The target was a bacterial DUF5615 domain-containing protein, or possibly a single domain of it. Its site comprised the face of a helix, the strands near the C-terminus and the adjoining loops.

Target sequence: MKIKLDENVDHRLIDFFAAARHDVETVEQEKMSGADDIDLYRRCVEEKRTLVTFDKDFSNPLRYSPSDTRGIIVMRGHNNRFATMRLLVETLIVALENEDPCGRLWIIDPGRLRVHEE

The starting design was a 63-residue minibinder with a short strand and two helices: SNKYRRVNLSRLVKEILMALIREAAGKDEKELKELLDLLEEFMVQVKKNEKEDAEEEAAEAAQ

Modelled complex:
Amino acid sequence: MKIKLDENVDHRLIDFFAAARHDVETVEQEKMSGADDIDLYRRCVEEKRTLVTFDKDFSNPLRYSPSDTRGIIVMRGHNNRFATMRLLVETLIVALENEDPCGRLWIIDPGRLRVHEE
Amino acid sequence: SNKYRRVNLSRLVKEILMALIREAAGKDEKELKELLDLLEEFMVQVKKNEKEDAEEEAAEAAQ
């Protein structure tokens, strides 16, 4: 799957995606304003990439409609430790083997997938 | 509405556990202890998720 990852993360996390045969592009690490968020959203639509992000602002489907996208996946961890991030990535990889995120908003917690219904 | 479909948690949990257990093959004692710590953290989160989901289901049923 073609993925746009909204943060520069530890390379070991990117390696997990690559080992599962995903094509991952990362964005610059600079903190983005709300205007930068809309540009990232539009870029993902144009490039036909699934957005994977830790930014909860993307979990508002009225502001960032998932229906025009290859999927919006918001990962939620209670901290930023590598172990927590690893569990989120493992959960996402397993979820992608079983469900198609295209046109949908997904919420990923460690060991849990929720799919927004319109 | 802002409803969410909950995907079969037991299947996801089982598949994640199997992936972590397969990683244990060929690990030394230090690496195995680190993996066990990760598994413990994962199971704590799974129990928390189950409690939250049960509470949400009860609230939906009371509507």

All structures and changes in binding were predicted, not measured. Each candidate was built on and compared with the template, the best design up to that point. Residues belong to the binder unless assigned to the target.

When Arg5→Tyr, Val13→Phe and Glu56→Met were introduced into the starting design, predicted binding was greatly weakened. Arg5, on the strand, had formed a salt bridge with target Glu99 and backbone hydrogen bonding with target Val115. Val13 in the first helix and Glu56 in the second had only grazed the target. Lost charge pairing or added bulk could have been responsible, but the candidate could not be placed reliably enough to tell.

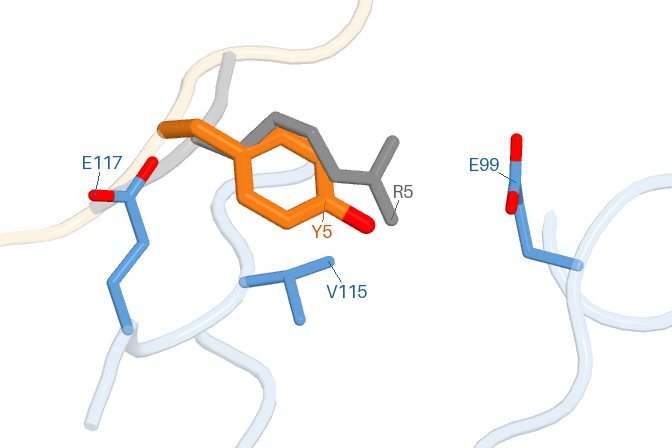
Arg5→Tyr is shown with target Glu99, Val115 and Glu117, with the old side chain gray, the new one orange and target residues blue. Here and below, any dashes link polar atoms that lie close in one sampled model; the text goes by what most predictions agree on, which may be fewer bonds.

Ile16→Leu was evaluated, and this candidate was predicted to bind more weakly than the template. Isoleucine had rested against target Thr91 and Val94, whereas leucine lay against target Glu90, and Phe42 lost contact with target Gly111. Moving the side-chain branch apparently traded a snug, largely nonpolar contact for a less suitable one beside an acid.

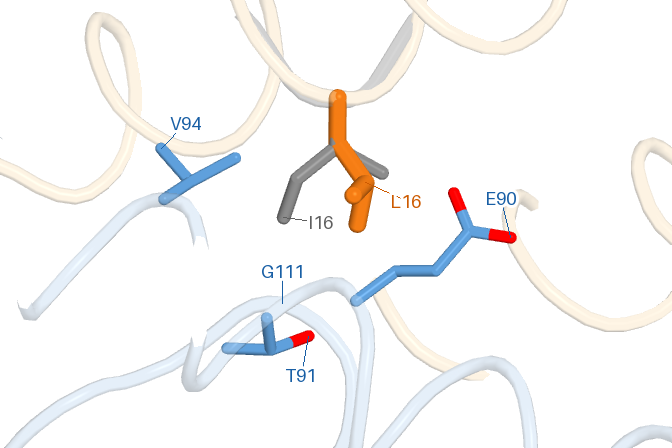
Ile16→Leu is shown with target Glu90, Thr91, Val94 and Gly111.

Within the second helix, Gln45→Asn did not appreciably alter predicted affinity. Both amides lay against target Pro110, so the shorter side chain seemed sufficient. The template was retained.

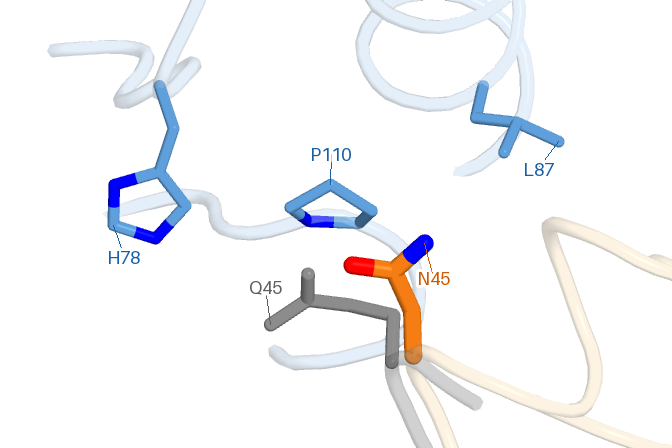
Gln45→Asn is shown with target His78, Leu87 and Pro110.

With Glu15→Asp, Glu41→Lys and Asn49→Tyr introduced together, modelled binding was weakened. Asp15 stayed against target Val94 but lost the hydrogen bond to target Asn98. Lys41 gave up the glutamate's salt bridge to target Arg81 and hydrogen bond to target Thr84. Tyr49 lay across target Asp109, Pro110 and Arg112 without the asparagine's hydrogen bond to the Pro110 backbone. The polar losses may have added up, though no one substitution could be blamed.

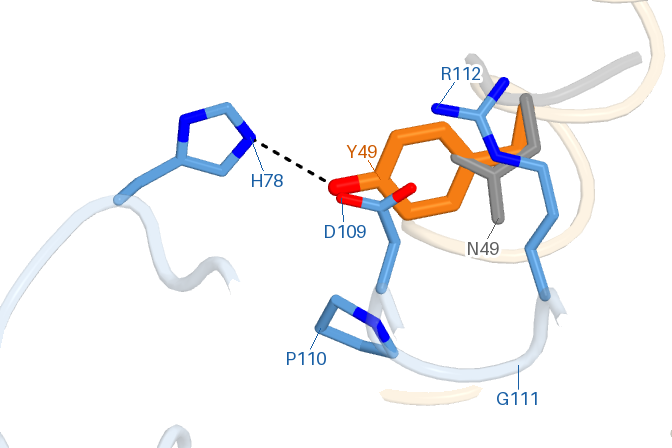
Asn49→Tyr is shown with target His78, Asp109, Pro110, Gly111 and Arg112.

The candidate carrying Asn2→Ile, Glu23→Ser and Asp53→Gly was computed to bind less strongly than the template. Ile2, near the N-terminus, settled against target His116. In the first helix, Ser23 replaced a salt bridge to target Arg86 with a hydrogen bond, and in the second, Gly53 abandoned a salt bridge to target Arg112. Glycine also tends to destabilize helices, a possible cost that was not separated from the others.

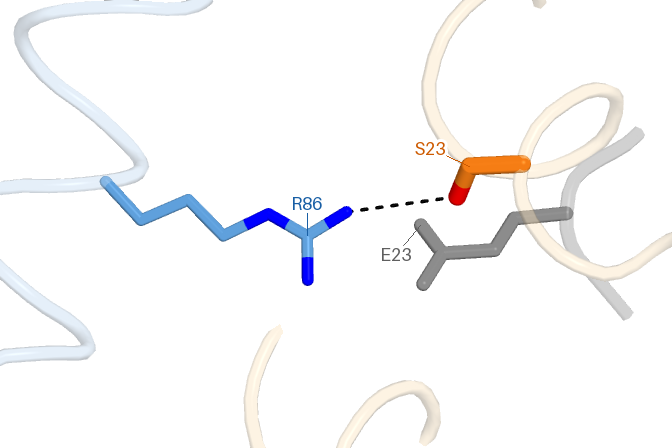
Glu23→Ser is shown with target Arg86.

The combination of Leu9→Tyr, Glu23→Gln and Asp53→Tyr increased predicted affinity, and this candidate became the template. Leu9, in the loop after the strand, had contacted target Arg112, while Tyr9 only brushed target Gly111. Gln23 exchanged the salt bridge for hydrogen bonds to target Arg86 and Glu90, plausibly because a neutral amide can partner both charges. Tyr53 lay against target Arg112 in place of a salt bridge, and Leu20 reached target Glu90. The gain could be credited only to the set.

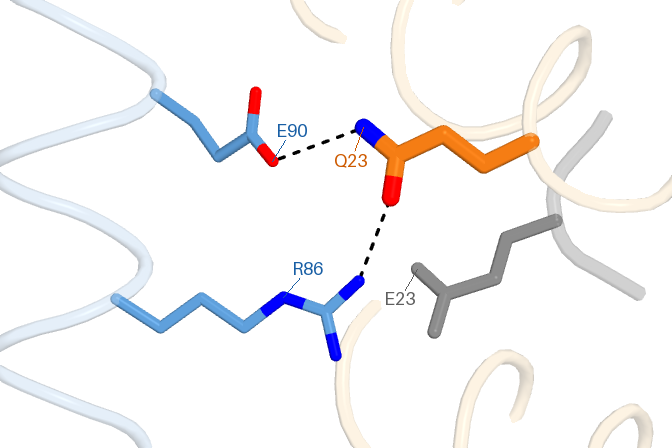
Glu23→Gln is shown with target Arg86 and Glu90.

When Lys3→His was introduced just before the strand, predicted binding was essentially unchanged, and the template was kept. Either residue hydrogen-bonded to target Glu117 backbone to backbone, an interaction that depends little on the side chain.

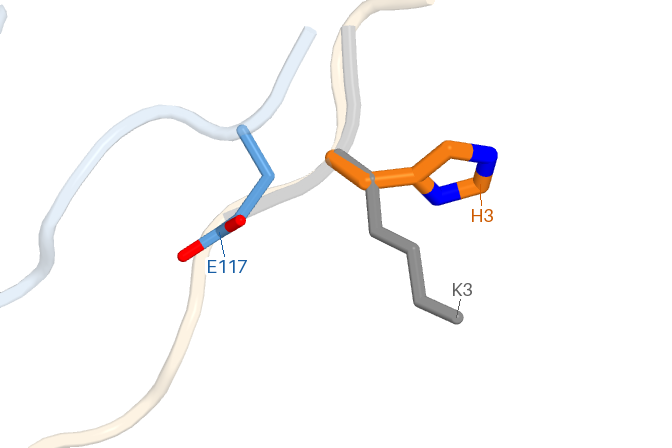
Lys3→His is shown with target Glu117.

Tyr53→Ala gave a candidate expected to bind about as strongly as the template. Alanine made no lasting contact, while Tyr9 took up contact with target Arg112 and Phe42 regained target Gly111. The ring at position 53 therefore appeared dispensable, although it stayed in the template.

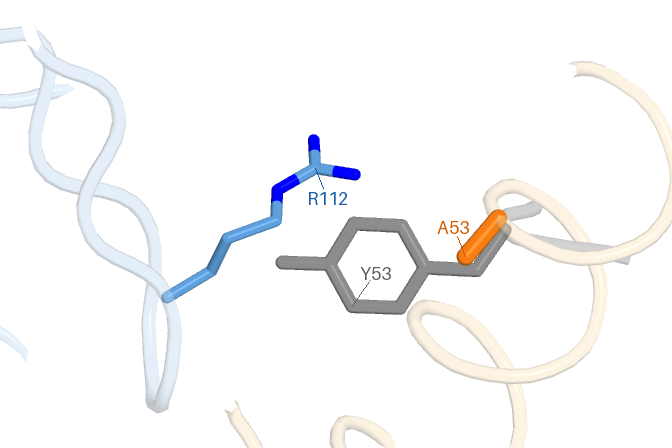
Tyr53→Ala is shown with target Arg112.

In the first helix, Arg11→Phe had little effect on computed affinity and was not adopted. The ring leaned on target Asn98 where arginine had formed a hydrogen bond. Glu15 also lost its bond to that residue, while Lys48 gained one to target His78, so gains and losses may have balanced.

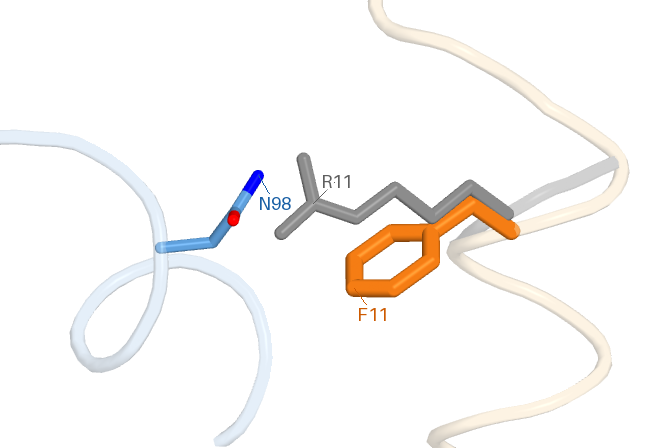
Arg11→Phe is shown with target Asn98.

On introduction of Arg6→Phe, Leu20→Phe and Glu52→Gln, predicted binding was weakened. Phe6, on the strand, lay against target Arg112 and Arg114, where arginine had made only slight contact. Phe20 scarcely reached target Glu90, against which leucine had nestled, and Gln52 lost the salt bridge to target Arg112. Leu38 also left target Leu87 and Gln45 left target Pro110, suggesting that the second helix was less well seated.

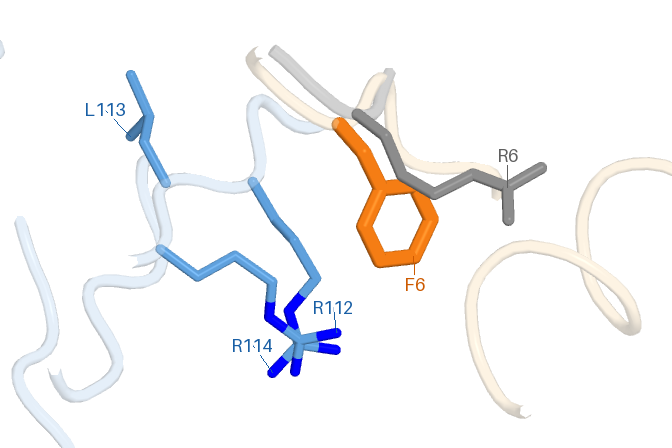
Arg6→Phe is shown with target Arg112, Leu113 and Arg114.

Ala19→Phe, Gln23→Trp and Glu56→Tyr were evaluated together, and the candidate was predicted to bind far more weakly than the template. Ala19 had lightly touched target Val94, Gln23 had hydrogen-bonded to target Arg86 and Glu90, and Glu56 had skimmed target Arg112. Large rings one turn apart may have crowded the target helix, but no dependable bound arrangement emerged to confirm this.

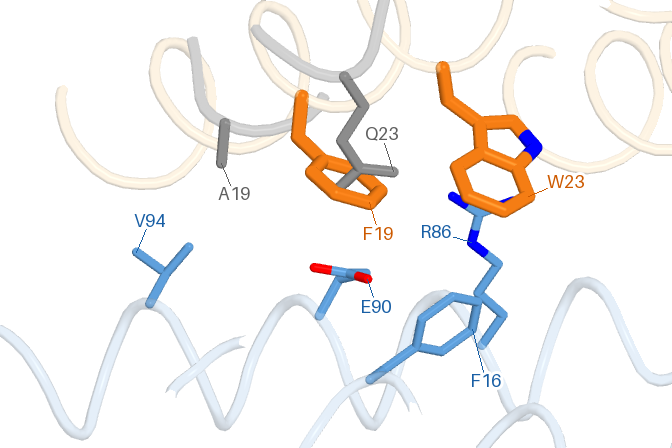
Gln23→Trp and Ala19→Phe are shown with target Phe16, Arg86, Glu90 and Val94.

Within the second helix, Glu41→Arg left predicted affinity about the same and was not carried forward. In this template the glutamate had lain against target Leu87, whereas arginine brought its positive charge near target Arg81. A new salt bridge between Glu56 and target Arg114 may have offset the repulsion, although Arg5 lost one to target Glu117.

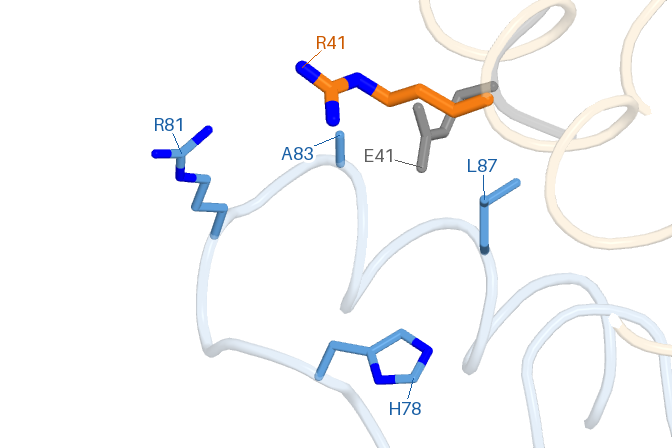
Glu41→Arg is shown with target His78, Arg81, Ala83 and Leu87.

When Tyr4→Phe was introduced into the strand, modelled binding barely changed, and tyrosine was retained. Phenylalanine kept the contacts with target Ile107, Arg114, Val115 and His116 and added target Leu105. The ring thus seemed to do the work, with little need for the hydroxyl.

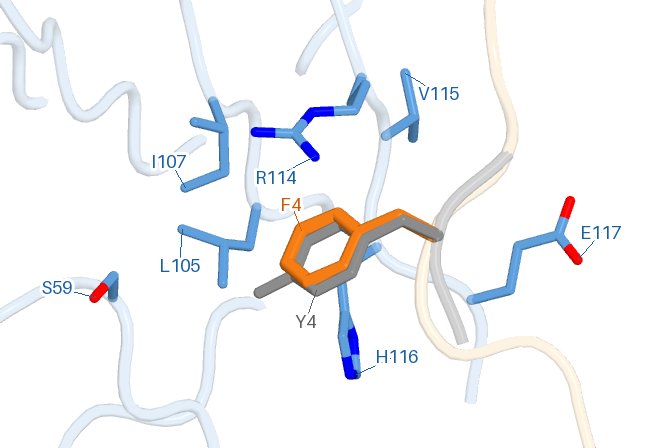
Tyr4→Phe is shown with target Ser59, Leu105, Ile107, Arg114, Val115, His116 and Glu117.

The Asn49→Asp candidate was computed to bind about as well as the template, which was kept. Aspartate lost the hydrogen bond to the backbone of target Pro110 and approached the like charge of target Asp109. A backbone hydrogen bond with target Arg112, and new contacts of Tyr9 with target Val94 and Ala95, possibly compensated.

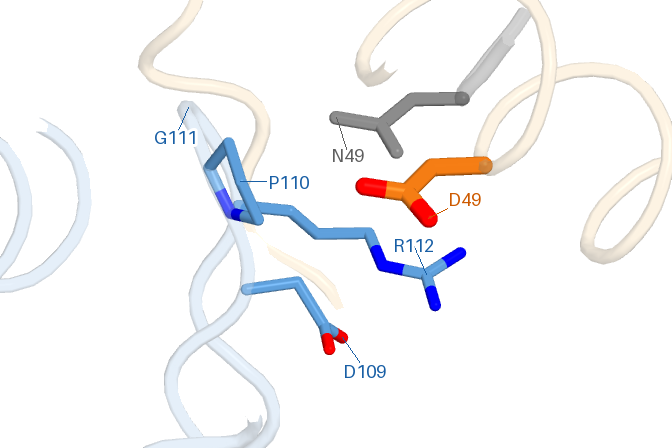
Asn49→Asp is shown with target Asp109, Pro110, Gly111 and Arg112.

In the loop after the strand, Tyr9→Leu increased predicted affinity, and this candidate became the template. Where tyrosine had just brushed target Gly111, the restored leucine fitted against target Val94 and Ala95. The backbones of Leu9 and Ser10 hydrogen-bonded to the backbone of target Gly111, and Val13 met target Thr91 and Val94. The smaller aliphatic side chain probably let this segment seat more closely, outweighing the hydrogen bonds that Arg11 and Glu15 lost with target Asn98.

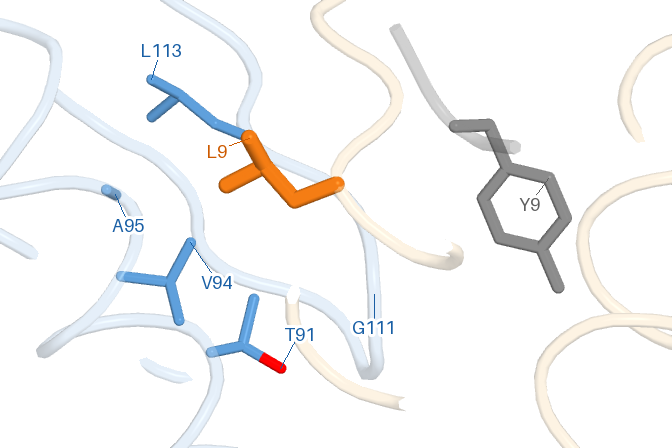
Tyr9→Leu is shown with target Thr91, Val94, Ala95, Gly111 and Leu113, with the old binder laid onto the new pose.

When Val13→Thr, Ile16→Leu and Leu20→Lys were introduced along the first helix, predicted binding was weakened. Valine had rested on target Glu90, Thr91 and Val94, whereas threonine contacted target Leu87 and hydrogen-bonded to target Thr91. Ile16 and Leu20 had touched the target only lightly. Leu16 again lay against target Glu90, and Lys20 formed a salt bridge with that residue but approached the like charge of target Arg86. Leu9 left target Ala95 and Phe42 left target Leu87, suggesting that the new polar bonds did not repay the disturbed nonpolar packing.

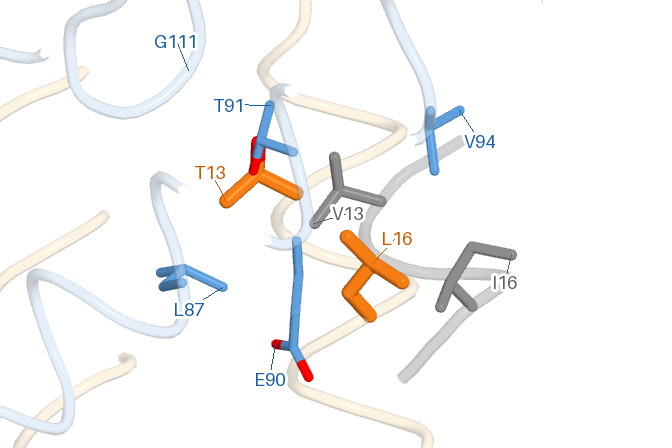
Val13→Thr and Ile16→Leu are shown with target Leu87, Glu90, Thr91, Val94 and Gly111.

The best design overall was the template obtained with Tyr9→Leu: SNKYRRVNLSRLVKEILMALIRQAAGKDEKELKELLDLLEEFMVQVKKNEKEYAEEEAAEAAQ

It differed from the start only by Glu23→Gln and Asp53→Tyr, yet was predicted to bind far more strongly, with a confidently modelled interface. Neither residue was among its main contacts, so the contacts did not directly explain the gain.

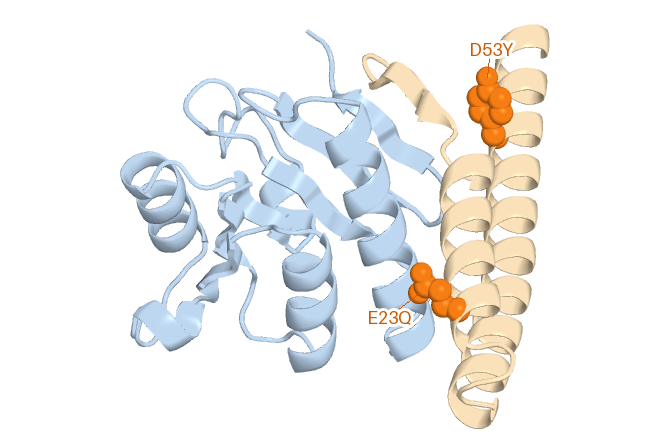
The whole final complex is shown with the target pale blue, the binder pale orange and the side chains that differ from the start as orange spheres.

Overall, the predictions favored a binder whose backbone at positions 3, 5 and 7 paired with target Glu117, Val115 and Leu113, and at positions 9 and 10 with target Gly111. Along this strand, either tyrosine or phenylalanine suited position 4 beside target Ile107, and Arg5 paired with target Glu99. The target surface around Thr91, Val94 and Ala95 was best met by aliphatic side chains at positions 9, 12 and 13. On the second helix, Leu38 and Phe42, which were never varied, covered target Leu87, while amides at positions 45 and 49 engaged target His78 and Pro110. Glutamine at position 23 accompanied the predicted gain but was never tested alone, and positions 3, 11, 41 and 53 tolerated quite different side chains.

The predictions argued against tyrosine at position 9 and leucine at position 16. They also disfavored the combinations that placed aromatic rings at positions 13, 19, 20 or 23, facing the target helix, although none of those rings was tested in isolation.